Designing a nanobody against a bacterial aldo/keto reductase family protein

The surface this nanobody comes to cover lies mostly in the C-terminal part of the target sequence, where a helix, neighbouring strands and their connecting loops meet. The target is a bacterial aldo/keto reductase family protein, and the sequence here may represent only part of it.

Target: MKKRKIGAARLEVSAVGYGCMGLSHGYGEAPDKNEAIRLMKQVYELGCNFFDTAEGYSAGANEELVGEGIAPFRQEIILATKFVIHPDEEVSTIPQLMKAVETHLDASLKRLNTDYIDLYYQLLLSDETF

Starting nanobody: QVKLEESGGGLVQAGGSLRLSCAASERTFGILFAAWFRQAPGAEREFVAVIFWRGGSTYYADSVKGRFTISRDNAKVTVYLQMNNLKREDTAVYFCAVIELLVTRGGLERIEYWGQGTQVTVSS

Computed backbone of the complex, before any changes:
Amino acid sequence: MKKRKIGAARLEVSAVGYGCMGLSHGYGEAPDKNEAIRLMKQVYELGCNFFDTAEGYSAGANEELVGEGIAPFRQEIILATKFVIHPDEEVSTIPQLMKAVETHLDASLKRLNTDYIDLYYQLLLSDETF
Amino acid sequence: QVKLEESGGGLVQAGGSLRLSCAASERTFGILFAAWFRQAPGAEREFVAVIFWRGGSTYYADSVKGRFTISRDNAKVTVYLQMNNLKREDTAVYFCAVIELLVTRGGLERIEYWGQGTQVTVSS
Repeated sequence: MKKRKIGAARLEVSAVGYGCMGLSHGYGEAPDKNEAIRLMKQVYELGCNFFDTAEGYSAGANEELVGEGIAPFRQEIILATKFVIHPDEEVSTIPQLMKAVETHLDASLKRLNTDYIDLYYQLLLSDETF
Repeated sequence: QVKLEESGGGLVQAGGSLRLSCAASERTFGILFAAWFRQAPGAEREFVAVIFWRGGSTYYADSVKGRFTISRDNAKVTVYLQMNNLKREDTAVYFCAVIELLVTRGGLERIEYWGQGTQVTVSS
């Protein structure tokens, strides 16, 4: 059984990581797209190699924005995103649960315009509501 | 190699309670979820409960809803199953499983770890 140490790189980067929620957060008017993209590039050039988004941020628009912004340096960074399984989804068996996770993942990959994600996990409900 | 070890099984009278534990032999950070399954003699292994490791959402088979509670301790890399109001139908070998999910350019890779099982016997 192959074992993988997924977190070691995240632990090393957590002090420099960048949370992307605020780039498209709906407290009011959305930030200018060009400004958000410029900011992501600036953060990367300052040495941040960890970007963290979620499918629930701005109803998927955050992932789309992040995907566009990181595209020039996608292979140089660690990308994390998160899924939320809605209460009305039927997940009463492991196959149903895995199908649900895979469906959410496929949608996130499409919005992010990438074929891989370095960290992928369930979004905490408290994170979703802030 | 990660190994899972279940404990806490045994003989209990109907209406009683047991708490199962499943400890991982070494730390891993890539856990997507952990689950309990059970297998009665002559039956197929069936799903009991699952918990998403980081988010903490839980799902249960209809037959155990309201009676069983799955939980975990991230620091100990340990999964628990609190079983209350046990019935004869709950008699089975209980297995824990841990699922890691890797999203690579080569595709989605699922890594499964299984314990050897612990016997739960519910007497009348």

All structures and outcomes here are computed by comparing predicted interfaces, and none is measured. Residues are numbered sequentially along each chain, without an antibody numbering scheme. Mutations are always in the binder, and each round builds on the best design so far. At the outset, the model cannot place the nanobody on the target with confidence.

Round 1. The mutation R54L, in CDR2, ranks lower for predicted binding than the starting design and is dropped. It replaces a long, positively charged side chain with a hydrophobic one. Neither version has a reliable pose, so there are no contacts to explain the decline.

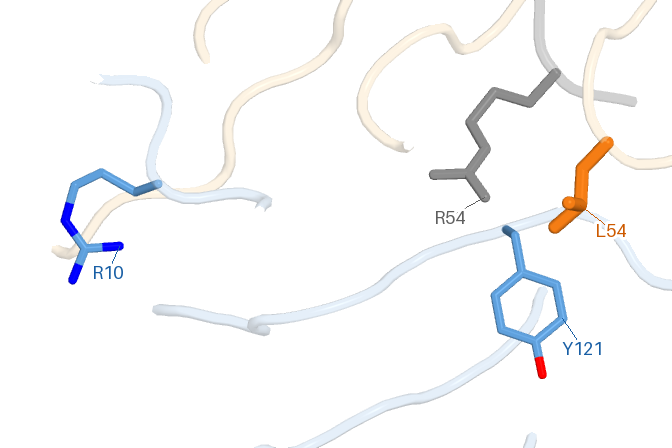
R54L near target R10 and Y121, with the old side chain in gray, the new one in orange and target residues in blue. Dashes in these pictures mark polar contacts in a single prediction; the text counts only contacts that most of the models share.

Round 2. Were the binder to take on R54V, the expected result would be a loss of binding, so arginine stays. Valine is shorter than leucine and branches closer to the backbone. Both hydrophobic replacements fare worse, which may reflect a preference for length or polarity here, but the pose is still too uncertain to say.

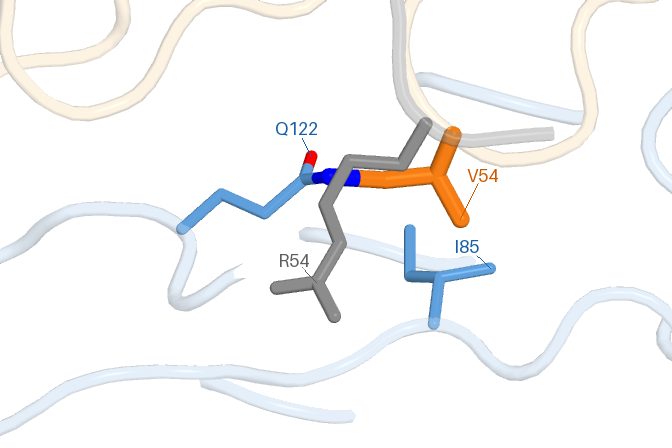
R54V near target I85 and Q122, with the old binder laid onto the new pose.

Round 3. In this model, L32R and A35K in CDR1, together with Y59V in CDR2, appear to leave the binder worse at binding the target. The set adds two positive charges and removes an aromatic ring. With no dependable pose and three simultaneous changes, we cannot single out a cause. All three are discarded.

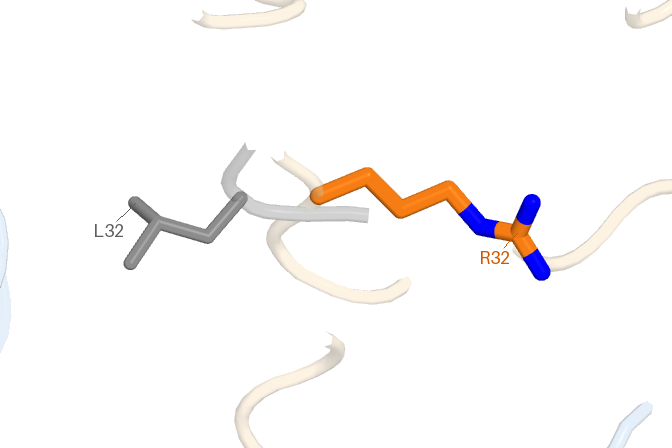
L32R, with the old binder laid onto the new pose and no target residue close enough to draw.

Round 4. Compared with the starting design, the F29P variant ranks far higher for predicted binding and becomes the best design so far. A confident pose now emerges, with this CDR1 proline resting against target I6 and G7. Proline restricts the backbone, so it may favor a loop shape that fits the target. Because the phenylalanine version has no trustworthy pose, we cannot separate that effect from the removal of a bulky ring.

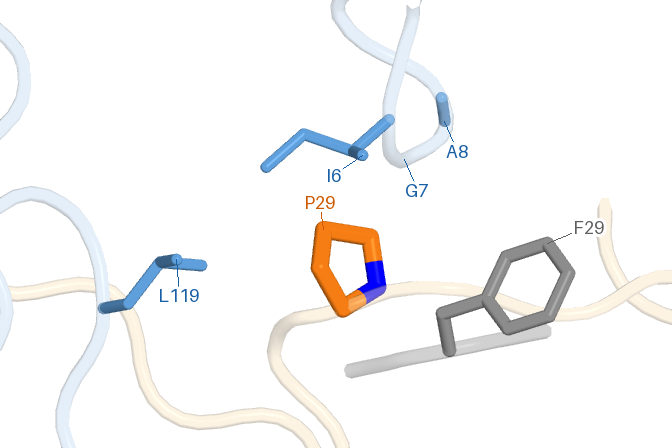
F29P with target I6, G7, A8 and L119.

Round 5. Introducing V103W in CDR3 brings a large predicted loss of binding, and the mutation is rejected. The valine sits against target L105, L109, Y116 and I117, and forms a backbone-to-backbone hydrogen bond with I117. With tryptophan, the model can no longer settle on a pose. The likely lesson is that this hydrophobic spot suits a compact side chain and cannot accommodate a double ring.

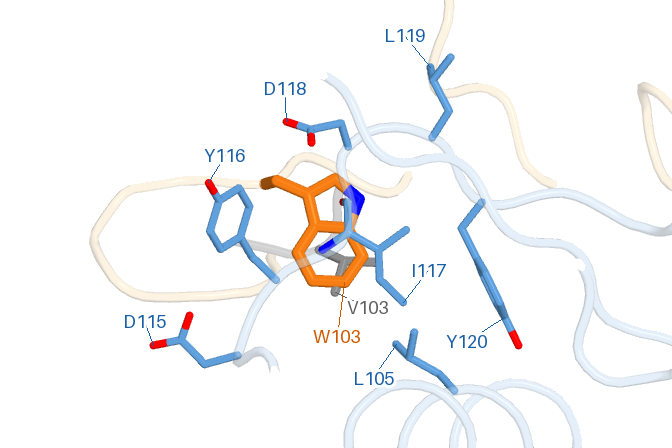
V103W with target L105 and the stretch from D115 to Y120.

Round 6. G30H, in CDR1, appears in the model to make the nanobody better at binding, and it is carried forward. Glycine has no lasting contact with the target, whereas histidine forms a hydrogen bond to the backbone of target D118. The gain plausibly comes from placing a polar side chain within reach of an available backbone group.

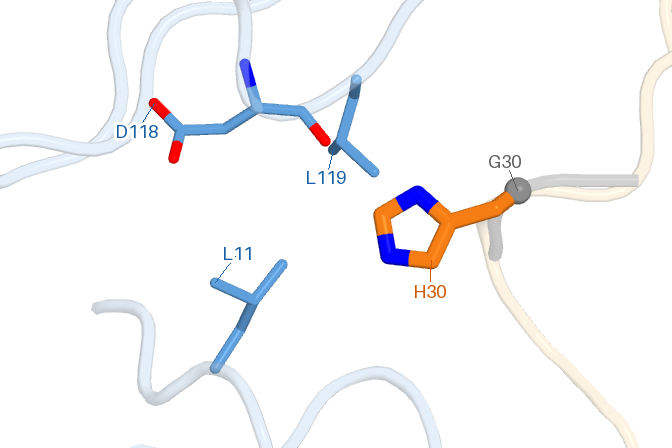
G30H with target L11, D118 and L119.

Round 7. Set against the best design so far, the G55R variant ranks far lower for predicted binding and is dropped. This CDR2 glycine only grazes target Q122 and L124, yet with arginine the pose becomes unreliable. There may be no room for a long side chain, or the loop may need backbone angles that glycine adopts most easily. A residue with little contact can still be hard to replace.

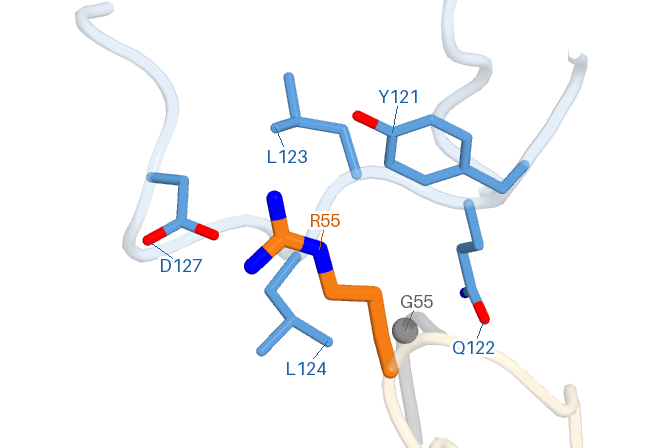
G55R with target Y121, Q122, L123, L124 and D127.

Round 8. Were the binder to acquire I31F in CDR1, T58A in CDR2 and T104P in CDR3, the predicted result would be an improvement in binding, so all three are kept. Positions 31 and 58 have no persistent target contact before or after. Position 104 brushes target D115 and Y116 as either threonine or proline, and binder V103 actually loses its packing against Y116. The contacts do not explain the gain. A change in loop shape or stiffness is possible, but no single mutation can take the credit.

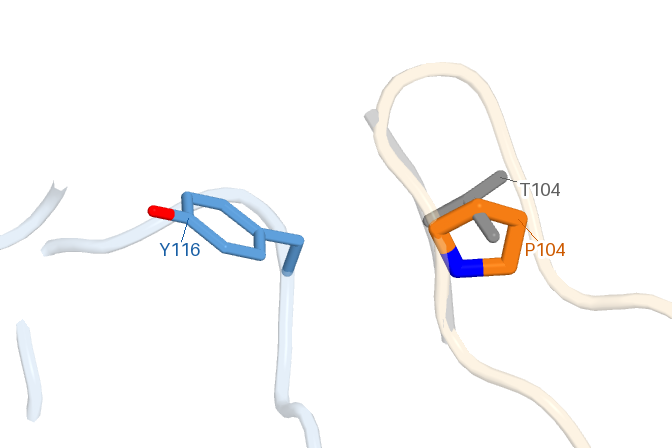
T104P beside target Y116.

Round 9. In the model, T28S leaves the binder about as good at binding as before, and it is not adopted. Neither residue at this CDR1 position keeps contact with the target. The swap preserves a hydroxyl and removes a methyl group that the interface apparently does not use.

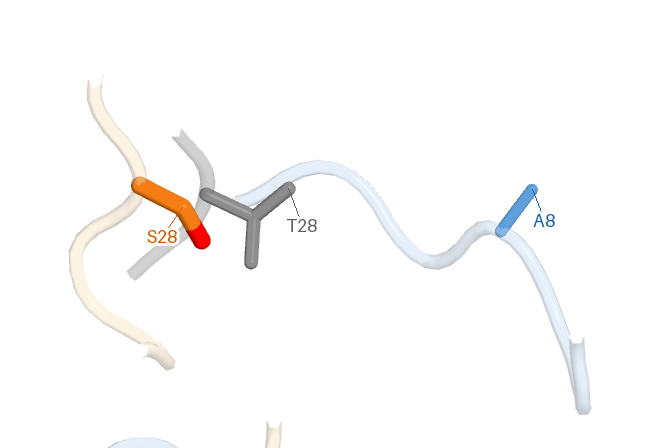
T28S near target A8.

Round 10. The V103L variant ranks far below the best design so far for predicted binding, so valine stays. Leucine still meets target L105 and I117, but loses both the contact with L109 and the backbone hydrogen bond to I117. The disturbance spreads along CDR3: binder L101 no longer packs against target Y120, and binder R105 loses its salt bridge to target D115. Taken with round 5, this suggests a tight fit in which even one extra carbon displaces the loop. Valine's branching also favors an extended backbone, which may help it pair with the target.

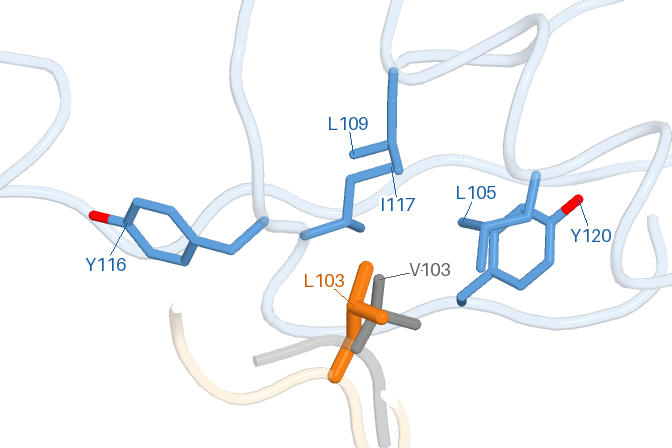
V103L with target L105, L109, Y116, I117 and Y120.

Round 11. Making the CDR3 mutation L108P is expected to improve binding, and it joins the best design so far. Leucine lies against E102 and L105 on the target helix, while proline keeps only the contact with L105. Additional packing therefore does not account for the result. Proline may steady the loop, or it may help to withdraw a hydrophobic side chain from the charged glutamate.

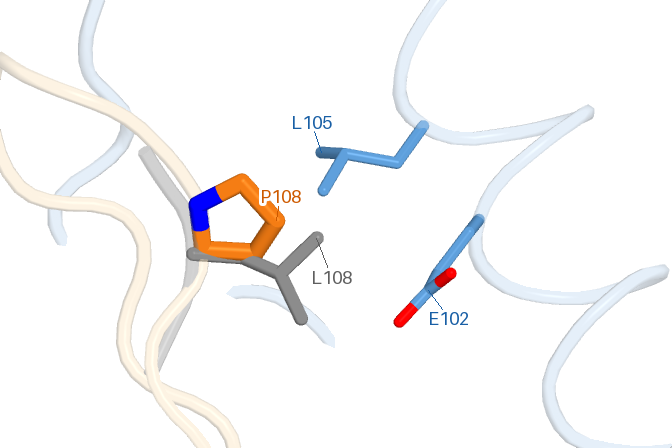
L108P with target E102 and L105.

Round 12. F52M, in CDR2, appears to leave modelled binding roughly unchanged and is not kept. Phenylalanine packs against target F83, I85, L97, V101 and Q122, and methionine retains all of these except I85 and V101. Binder V50 also loses target L97, and binder G56 and S57 lose their backbone hydrogen bonds to Q122. In exchange, binder F37 reaches target I94, while binder R54 packs against target L124 and hydrogen-bonds to the backbone of Q122. A flexible hydrophobic side chain seems to permit a different arrangement in which gains offset losses.

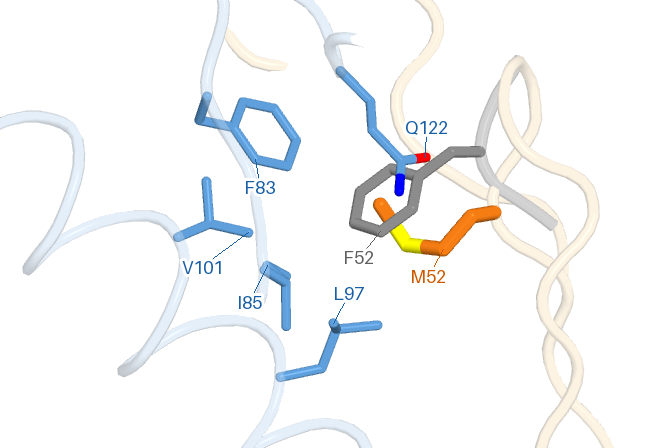
F52M with target F83, I85, L97, V101 and Q122.

Round 13. Relative to the best design so far, the S57G variant ranks lower for predicted binding and is discarded. This CDR2 serine hydrogen-bonds to target Q122 through both its backbone and its side chain. Glycine makes only glancing contact, and the neighbouring binder G56 loses its own backbone bond to Q122. Removing the hydroxyl, and perhaps loosening the loop, seems to undo this small polar network.

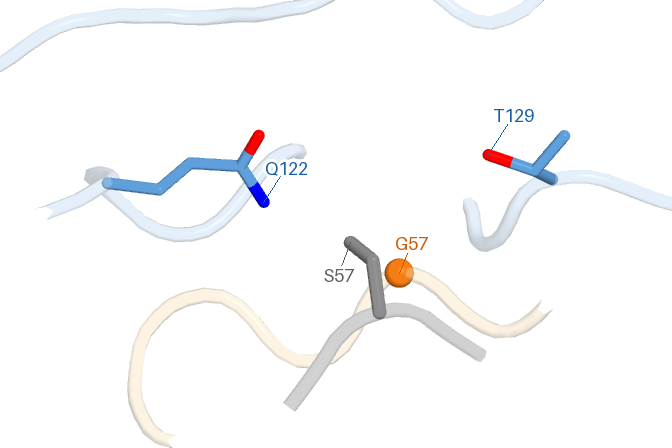
S57G with target Q122 and T129.

Round 14. Were the binder to carry G106S, the model would expect essentially no change in binding, so glycine remains. This CDR3 position makes no sustained target contact with either residue. A small side chain appears to be tolerated here, but its hydroxyl finds no steady partner on the target.

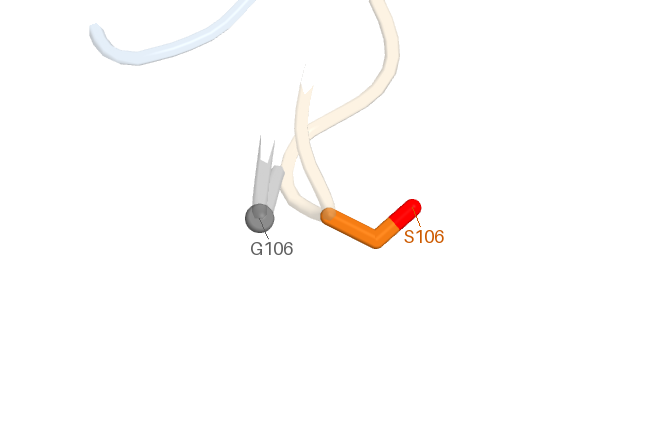
G106S, with no target residue close enough to draw.

Round 15. In this model, S57Q and Y59M in CDR2, with R105S in CDR3, leave the binder about equally able to bind, and the set is not adopted. Glutamine 57 gives up serine's backbone bond to target Q122, but still hydrogen-bonds to that residue and adds a bond to the backbone of target I85. Methionine 59 covers target V91 and L97, as tyrosine does. At binder position 105, serine trades arginine's salt bridge to target D115, and its packing on D115 and Y116, for a hydrogen bond to D115. Binder F37 also gains contact with target I94. Each mutated position keeps a chemically suitable partner, although individual gains and losses could be cancelling.

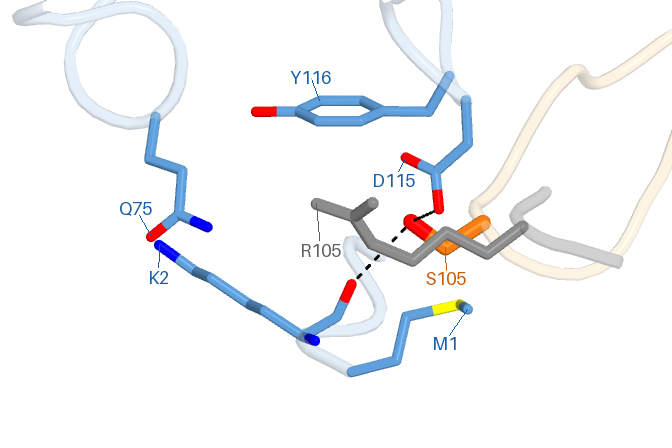
R105S with target M1, K2, Q75, D115 and Y116.

The best design overall is the one reached in round 11, carrying F29P, G30H, I31F, T58A, T104P and L108P. It ranks far above the start for predicted binding, and its modelled interface is confident.

Final nanobody: QVKLEESGGGLVQAGGSLRLSCAASERTPHFLFAAWFRQAPGAEREFVAVIFWRGGSAYYADSVKGRFTISRDNAKVTVYLQMNNLKREDTAVYFCAVIELLVPRGGPERIEYWGQGTQVTVSS

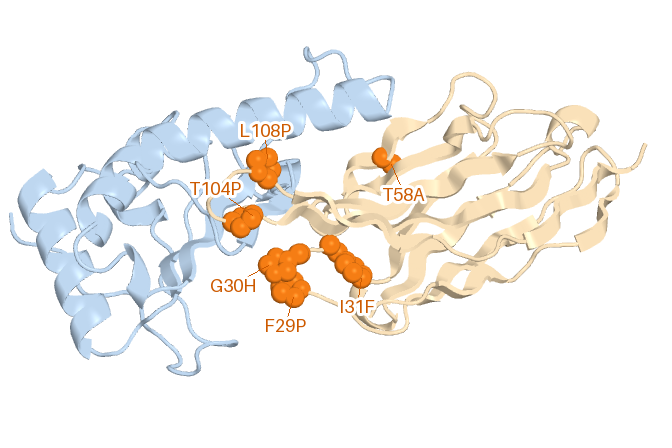
The whole final complex, with the target in pale blue, the binder in pale orange and side chains that differ from the start as orange spheres.

What does this target want from a binder? The predictions favor broad hydrophobic coverage of target F83, I85, V91, I94, L97, M98 and V101. Binder L32, F33, F47, V50, F52 and Y59 supply it, with R110 also lying against M98. Methionine appears tolerable at position 52, and at 59 in combination with other changes, but brings no predicted advantage.

In CDR3, the predictions favor a compact valine at 103, fitted against target L105, L109 and I117 and paired with the backbone of I117. Around it, binder L101 covers target Y120, and binder position 105 offers a charged or polar partner to target D115. In CDR2, they favor glycine at 55 and a side chain at 57 that can hydrogen-bond to target Q122.

Proline is favored at binder position 29, which rests on target L119 in the final model, and at 108, against target L105. Histidine is favored over glycine at 30, although its bond to target D118 is not among the final model's contacts. The changes to avoid, according to the predictions, are a larger side chain at 103, arginine at 55, glycine at 57 and, more tentatively, leucine or valine in place of R54, which ends up against target Y121.